Target, the sulfur carrier protein of Sulfobacillus thermosulfidooxidans: MRLIINGEPRDLPNVRTVKEMLDVLGVDHQTVAVMVNGEIIGRTDFDQAQVQESHTVEIVRFVGGG

Starting nanobody, numbered sequentially along its chain: EVQLVESGGGLVQPGGSLRLSCAASGRSSGVLAHGWFRQAPGQEREFVALIARRSTSTDYSDSAKGRFTISRDNAKNTVYLQMNSLKPEDTGVYFCAALGAMDTGLDYWGQGTQVTVSS

Predicted starting complex, target first:
Amino acid sequence: MRLIINGEPRDLPNVRTVKEMLDVLGVDHQTVAVMVNGEIIGRTDFDQAQVQESHTVEIVRFVGGG
Amino acid sequence: EVQLVESGGGLVQPGGSLRLSCAASGRSSGVLAHGWFRQAPGQEREFVALIARRSTSTDYSDSAKGRFTISRDNAKNTVYLQMNSLKPEDTGVYFCAALGAMDTGLDYWGQGTQVTVSS
Repeated sequence: MRLIINGEPRDLPNVRTVKEMLDVLGVDHQTVAVMVNGEIIGRTDFDQAQVQESHTVEIVRFVGGG
Repeated sequence: EVQLVESGGGLVQPGGSLRLSCAASGRSSGVLAHGWFRQAPGQEREFVALIARRSTSTDYSDSAKGRFTISRDNAKNTVYLQMNSLKPEDTGVYFCAALGAMDTGLDYWGQGTQVTVSS
């Protein structure tokens, strides 16, 4: 699957959800906020919220979250 | 870079309301979202509310849902947190943040404003 992540195209294998995307990227979901196509995805929805081919994703890190 | 100045904190009785303001100045290029965080003494900083920079999309912590509202006035470059039905456990220093993409290192924090909820 190809996503636009923080302005850069990336090919991610076997990704369906926001949580799976973060796992492949090696990002601790407790340290970030995620927006898909301009909408904030609540962290309790990461397991269910889906990403699709060519979606624009913005990942925002909370400082101090480590 | 962005400079953030919080105001509106104070002492309030349980059940009361406060409105926090976060005046932003400087270059906002790369900022994706604004947020409010809080920290009580001896505690880690905790997420309260987030608003997207370029939309009306928001998110809240479980403790804030239904009581707090984050909003933005783009003409004033100001982000607000309306806090209603305040409880003693809401006591802490409230920080405004301007946050960029995780791999840019763009994150800006204000100095904080004290909120105390006590009878």

All structures and binding outcomes here are computational predictions, and none has been measured.

## Candidate 1

Problem: What does A33→I + A101→H do to the starting nanobody?

Solution: The modelled interface improves, and this candidate becomes the parent, the design on which further swaps are made. In CDR1, A33 has no stable contact, whereas isoleucine reaches a hydrophobic patch formed by target M35, I40 and V60. In CDR3, H101 keeps alanine's contact with target N6 and adds packing and a hydrogen bond to target E58. Both swaps plausibly help, but their contributions cannot be separated.

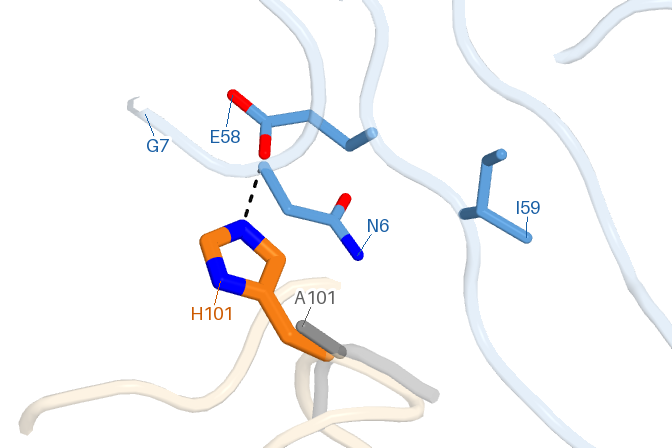
A101→H beside target N6, E58 and I59, with the old side chain gray, the new one orange and target residues blue. Throughout, dashed lines are the polar contacts of just the one model drawn; the text goes by what most predictions agree on, which may be fewer bonds.

## Candidate 2

Problem: How does CDR2 respond to A52→L + S57→R?

Solution: The modelled interface deteriorates sharply, and the binder cannot be placed reliably. In the parent, A52 rests against target I40, while S57 hydrogen-bonds to target E39 and the I40 backbone. Larger side chains may crowd this close approach.

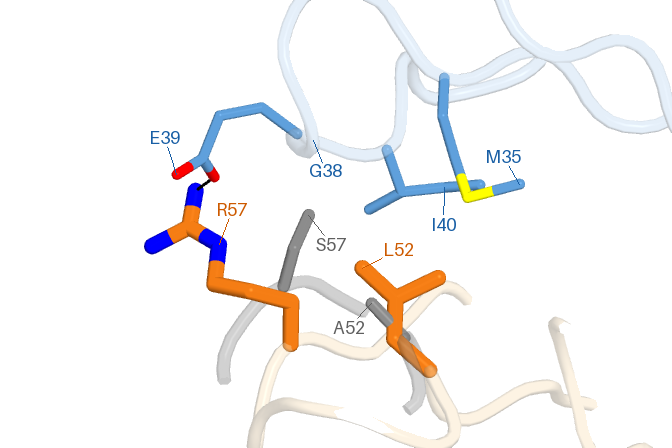
A52→L + S57→R near target M35, G38, E39 and I40.

## Candidate 3

Problem: What about A52→P + S57→Y at the same positions?

Solution: Again the modelled interface deteriorates severely, with no trustworthy pose. Proline constrains the binder's backbone beside target I40, and tyrosine carries its hydroxyl much farther out than serine, probably too far for the same hydrogen bonds. Either could be responsible.

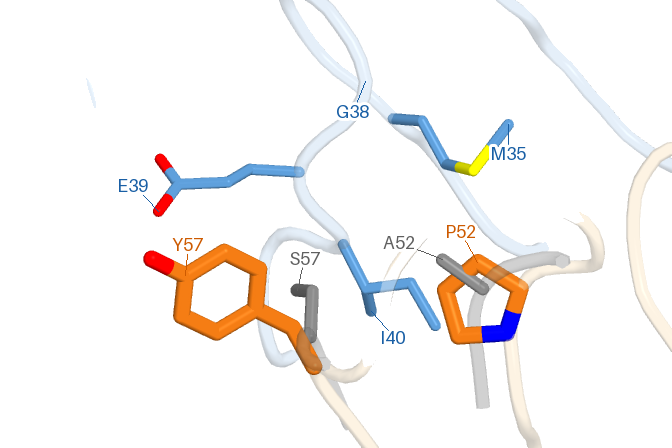
A52→P + S57→Y near target M35, G38, E39 and I40.

## Candidate 4

Problem: L32→F + M102→I exchanges hydrophobic residues in CDR1 and CDR3. What follows?

Solution: The modelled interface improves, making this the new parent. F32 keeps leucine's contacts with target M35 and E58 but gives up V60. I102 retains methionine's packing against target V27, I59 and R61 and its backbone bond to I59, while adding V32 and V60. Binder G100 gains a backbone bond with target R61, although binder L99 eases away from V60. Isoleucine favors extended backbones, which may help CDR3 pair with the target strand.

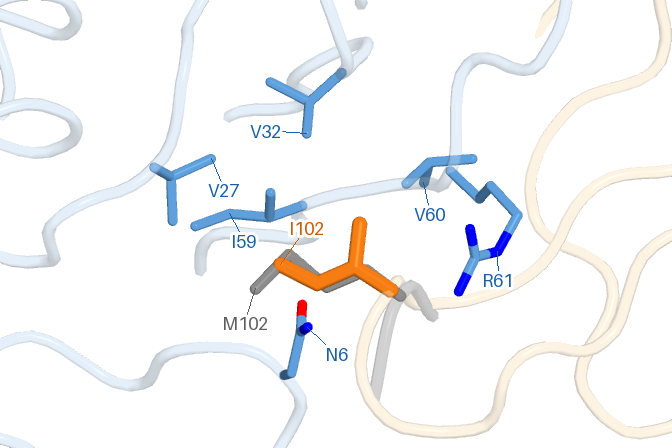
M102→I among target V27, V32, I59, V60 and R61.

## Candidate 5

Problem: Where does F32→L + H101→P take this parent?

Solution: The modelled interface deteriorates greatly. L32 trades target M35 for V60, and P101 still touches target N6 but loses both the packing and the hydrogen bond to E58. The backbone bond from binder G100 to target R61 also disappears, suggesting that proline disturbs the neighboring stretch of CDR3.

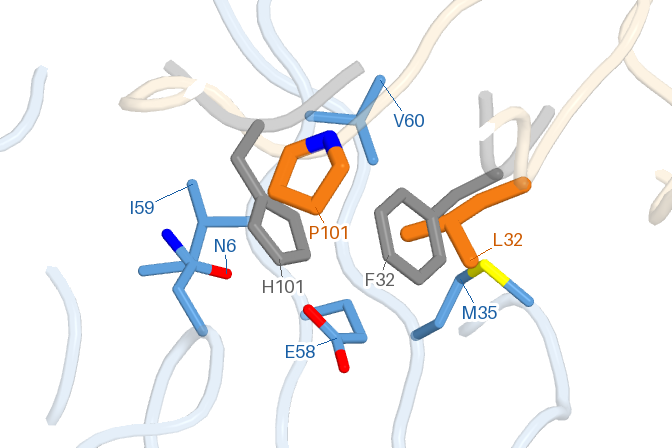
F32→L + H101→P with target N6, M35, E58 and V60.

## Candidate 6

Problem: Suppose F32 stays and the swaps are H101→P + I102→M. What then?

Solution: The modelled interface deteriorates. P101 again loses target E58, binder G100 again loses its backbone bond, and M102 drops the contact with target V32. A new salt bridge between binder D103 and target R61 evidently does not compensate. The losses shared with the previous candidate point toward proline.

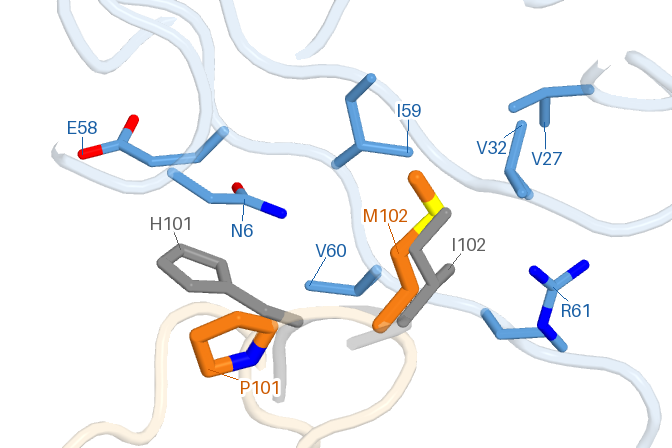
H101→P + I102→M with target N6, V32, E58 and R61.

## Candidate 7

Problem: What comes of F32→L + D59→W, in CDR1 and CDR2?

Solution: This pair makes the modelled interface deteriorate. W59 spreads over target I40, G42, R43 and F62 but sacrifices aspartate's hydrogen bond to the R43 backbone. L32 meets target V60 in place of M35 and E58. Either loss may outweigh the added packing.

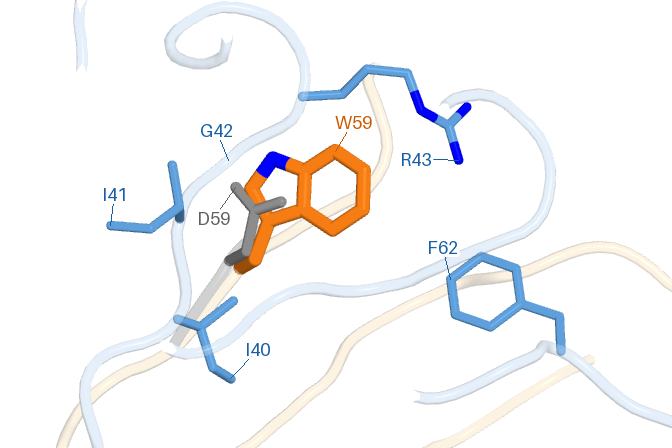
D59→W beside target I40, G42, R43 and F62.

## Candidate 8

Problem: How does the parent fare with S57→N + G100→H?

Solution: Its modelled interface deteriorates steeply, leaving no dependable pose. Asparagine is polar but longer than serine, and may not fit against target E39 and I40. Binder G100 bonds to target R61 through its backbone, which histidine could in principle also do, so the cause remains unresolved.

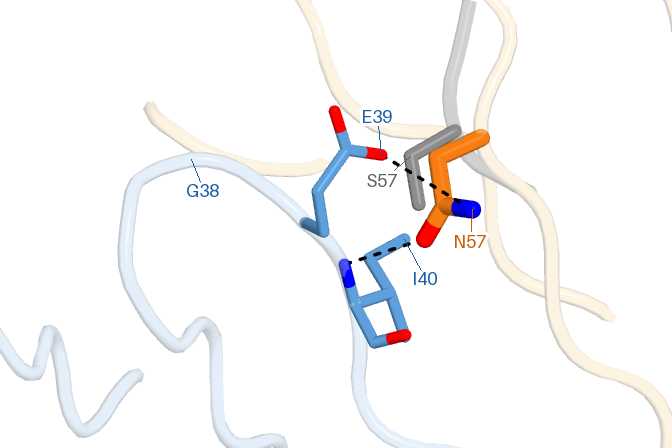
S57→N beside target G38, E39 and I40.

## Candidate 9

Problem: S55→N + L99→I keeps each residue in its chemical class. What is the effect?

Solution: The modelled interface deteriorates. In CDR2, N55 preserves the hydrogen bond to the target G38 backbone. In CDR3, I99 sits against target V60 and R61, which leucine only grazes. Binder F32 loses target M35, but otherwise the contacts offer little explanation.

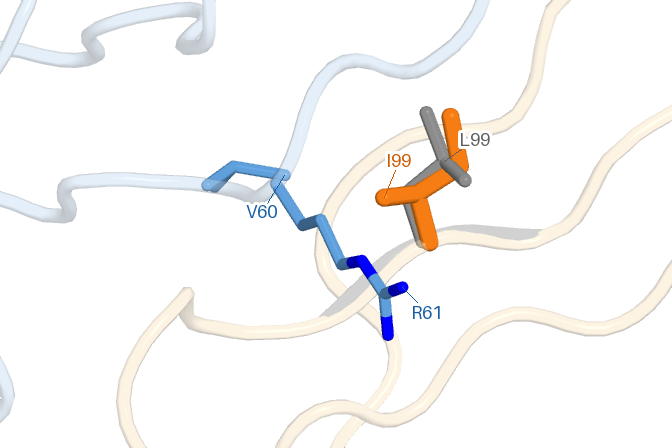
L99→I beside target V60 and R61.

## Candidate 10

Problem: What happens with A52→Y + G105→E?

Solution: The modelled interface deteriorates markedly. Y52 extends beyond target I40 to M35, G38 and E58, while E105 in CDR3, like glycine, only brushes target R61. Meanwhile binder F32 loses target M35, binder I33 loses I40, and binder S57 loses its hydrogen bond to E39. Tyrosine seems to gain its contacts at its neighbors' expense.

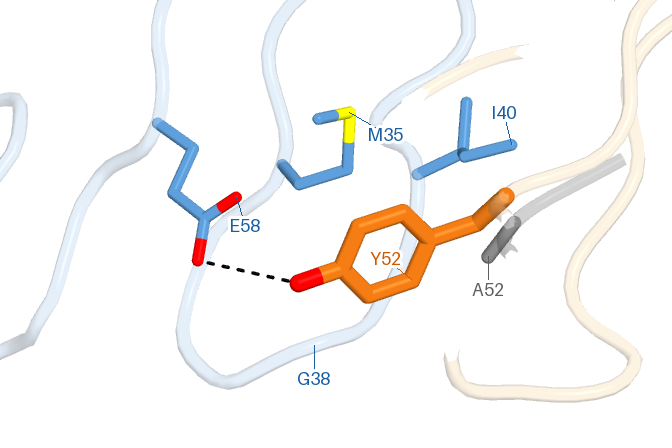
A52→Y among target M35, G38, I40 and E58.

## Candidate 11

Problem: How does CDR1 take F32→I + I33→W?

Solution: The modelled interface deteriorates heavily, and the binder's placement becomes uncertain. Tryptophan may be too large for the space I33 fills against target M35, I40 and V60. Removing the F32 ring from target M35 and E58 could also contribute.

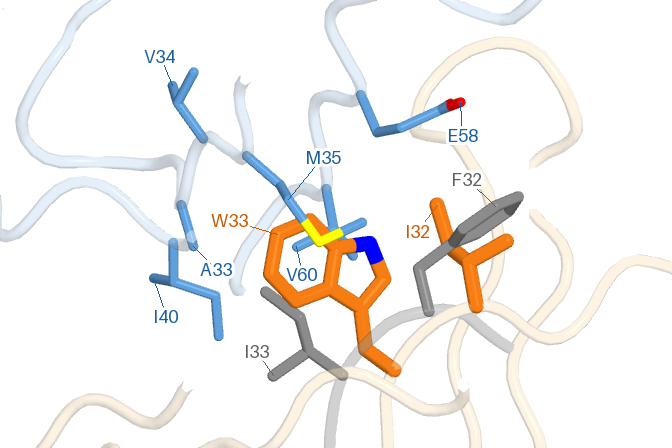
F32→I + I33→W near target M35, I40, E58 and V60.

## Candidate 12

Problem: I33→R + H34→D puts opposite charges in CDR1. What results?

Solution: A large deterioration of the modelled interface, with no reliable docking. Arginine would bring charge into the hydrophobic patch that I33 covers, which is usually costly. Binder H34 has no consistent target contact, so aspartate there might act through the nanobody's own structure.

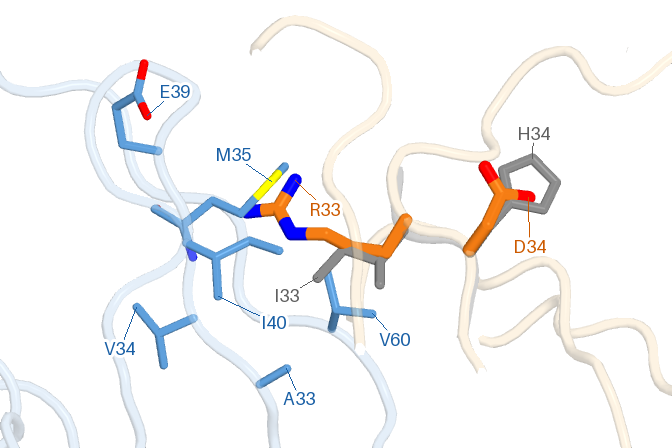
I33→R + H34→D laid onto the parent's pose, near target M35, I40 and V60.

## Candidate 13

Problem: What should we expect from L99→E + H101→Q in CDR3?

Solution: The modelled interface deteriorates sharply, and the binder shifts. E99 lies close to target E58, where like charges probably repel, and Q101 keeps none of histidine's contacts with target N6 and E58. Binder F32 also leaves target M35 and E58. A new salt bridge from binder D59 to target R43 does not rescue the candidate.

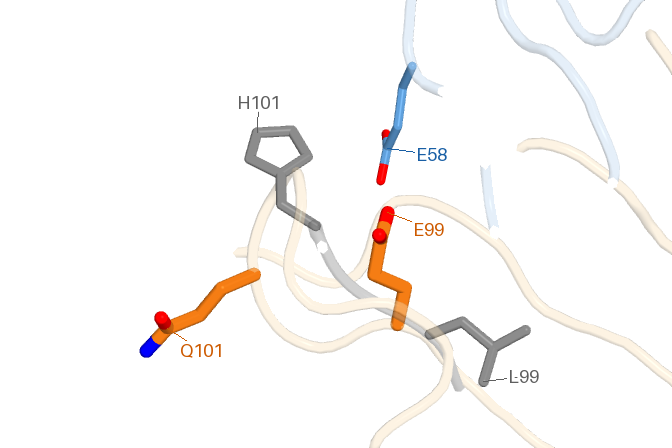
L99→E + H101→Q near target E58, with the parent laid onto the new pose.

## Candidate 14

Problem: Back in CDR2, what does L50→P + S57→I do?

Solution: The modelled interface deteriorates by a wide margin. P50 keeps target F62 and adds I40, but I57 has no hydroxyl, and serine's hydrogen bonds to target E39 and I40 vanish. Binder S55 and G100 also lose their bonds to the target backbone. The new hydrophobic contacts appear to be a poor substitute for this polar network.

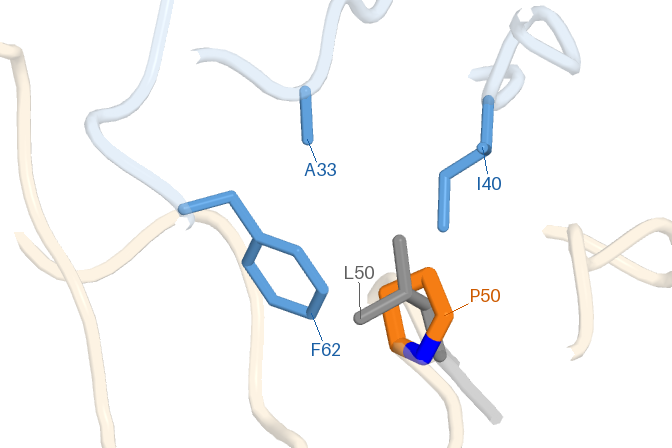
L50→P beside target A33, I40 and F62.

## Candidate 15

Problem: G30→R + D103→T makes the binder more positive. How does it compare?

Solution: The modelled interface is essentially unchanged, and the parent stays. Position 30 in CDR1 makes no lasting contact with either residue in place. In CDR3, T103 gives up aspartate's hydrogen bond to target N6 and merely skims R61, suggesting that this bond is dispensable.

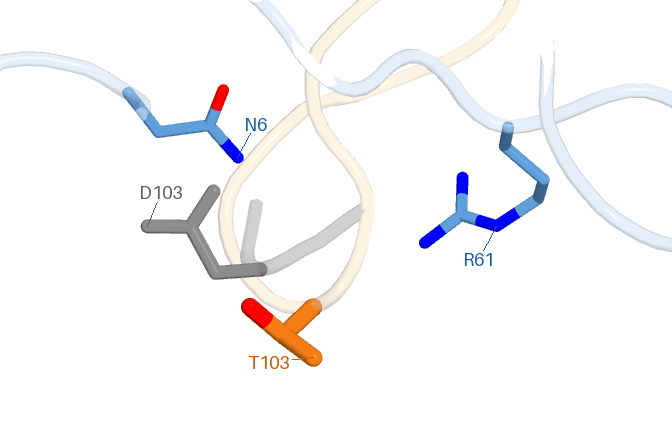
D103→T with target N6 and R61.

## Candidate 16

Problem: What is the outcome of H101→R + I102→M?

Solution: The modelled interface deteriorates. R101 looks well matched, with a salt bridge to target E58 and a hydrogen bond to the N6 backbone. However, M102 loses packing against target V32, V60 and R61, and binder F32 loses target M35. The thinner packing may cost more than an exposed charge pair returns.

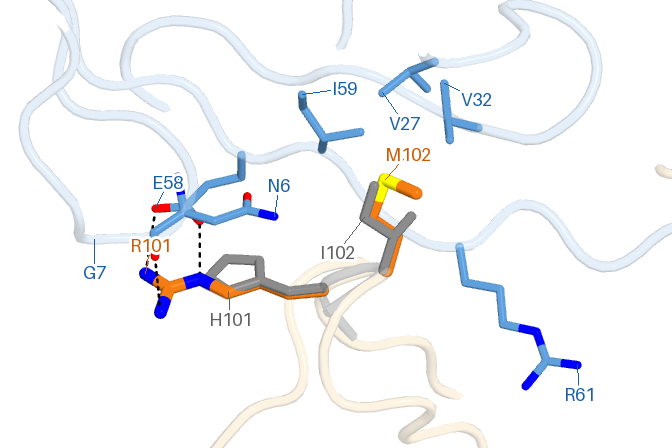
H101→R + I102→M with target N6, V32, E58 and R61.

## Candidate 17

Problem: How does CDR3 respond to L99→M + G100→R?

Solution: The modelled interface improves, and both swaps pass into the new parent. Flexible M99 settles against target V60 and F62, where leucine only grazes V60 and R61. R100 keeps glycine's backbone bond with target R61 and shows no side-chain contact. Binder I102 and T104 gain backbone hydrogen bonds to R61, while binder D103 releases target N6. The pair may seat the loop better along the strand, though neither swap can be credited alone.

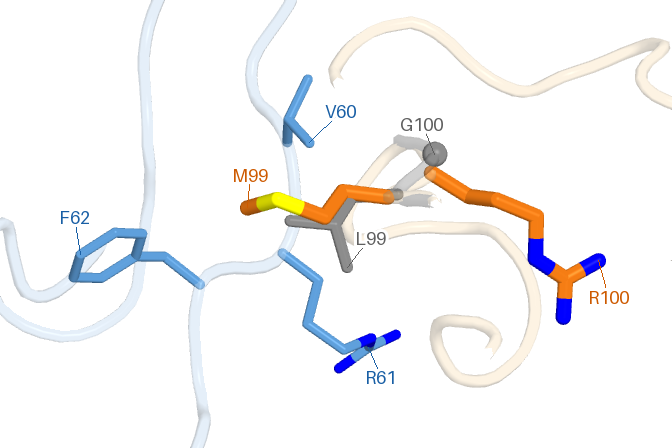
L99→M + G100→R beside target V60, R61 and F62.

## Candidate 18

Problem: H101→A + I102→M restores two starting residues. What happens on this parent?

Solution: The modelled interface deteriorates drastically. H101 hydrogen-bonds to both target N6 and E58 in the parent, which alanine's methyl group cannot do. M102 keeps its contacts with target V27 and I59 but loses V60 and R61. Together, these side chains appear central to the hold of CDR3.

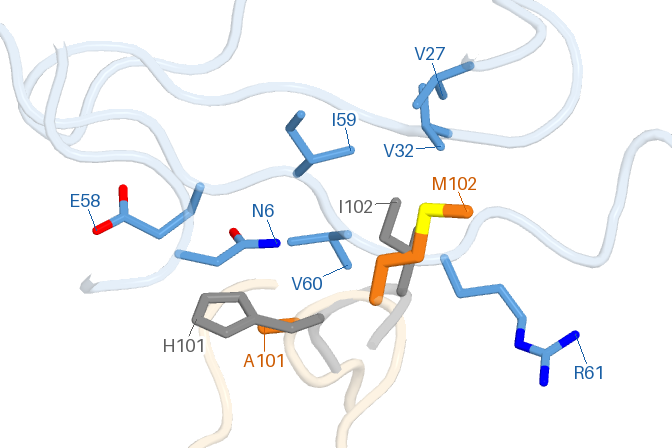
H101→A + I102→M with target N6, E58, I59, V60 and R61.

## Candidate 19

Problem: What does I51→P + G105→I do in CDR2 and CDR3?

Solution: The modelled interface deteriorates severely, and no credible pose emerges. Binder I51 only brushes target I40, as binder G105 does target R61, so direct contacts explain little. Proline may disrupt the strand leading into CDR2, or CDR3 may need glycine's flexibility.

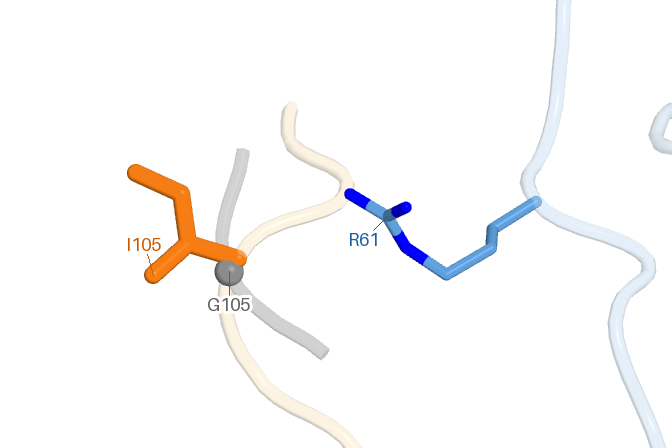
G105→I laid onto the parent's pose, near target R61.

## What the target wants

Candidate 17 is the best design overall, with a confidently modelled interface that improves greatly on the start. It carries L32→F + A33→I + L99→M + G100→R + A101→H + M102→I.

Final sequence: EVQLVESGGGLVQPGGSLRLSCAASGRSSGVFIHGWFRQAPGQEREFVALIARRSTSTDYSDSAKGRFTISRDNAKNTVYLQMNSLKPEDTGVYFCAAMRHIDTGLDYWGQGTQVTVSS

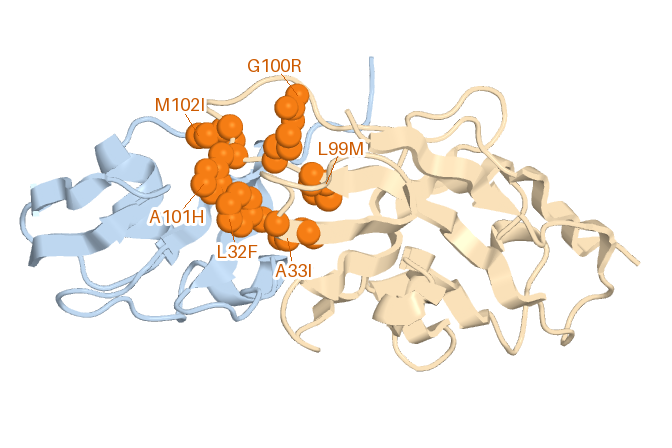
The whole final complex, with the target pale blue, the binder pale orange and side chains that differ from the start as orange spheres.

The predictions favor a CDR3 whose backbone pairs with the target strand at I59 and R61. Along it, they prefer a flexible hydrophobic residue at binder 99, histidine at 101 to bridge target N6 and E58, and branched isoleucine at 102. In CDR1, they favor aromatic F32 against target M35 and E58, and medium-sized, hydrophobic I33 on target M35, I40 and V60. These preferences all come from paired swaps, so individual contributions are inferred.

In CDR2, the predictions favor small residues: A52 against target I40, and S55 and S57 hydrogen-bonding along target G38 to I40. Binder framework residues F37, F47 and W109, which are never varied, supply aromatic cover for target F62 and V63.

The modelled results argue against bulk at binder 52 and 57, a charged or very large residue at 33, an acid at 99 near target E58, and proline at 50, 51, 52 or 101. New contacts tend to be favored when they leave the existing packing and backbone hydrogen bonds largely intact.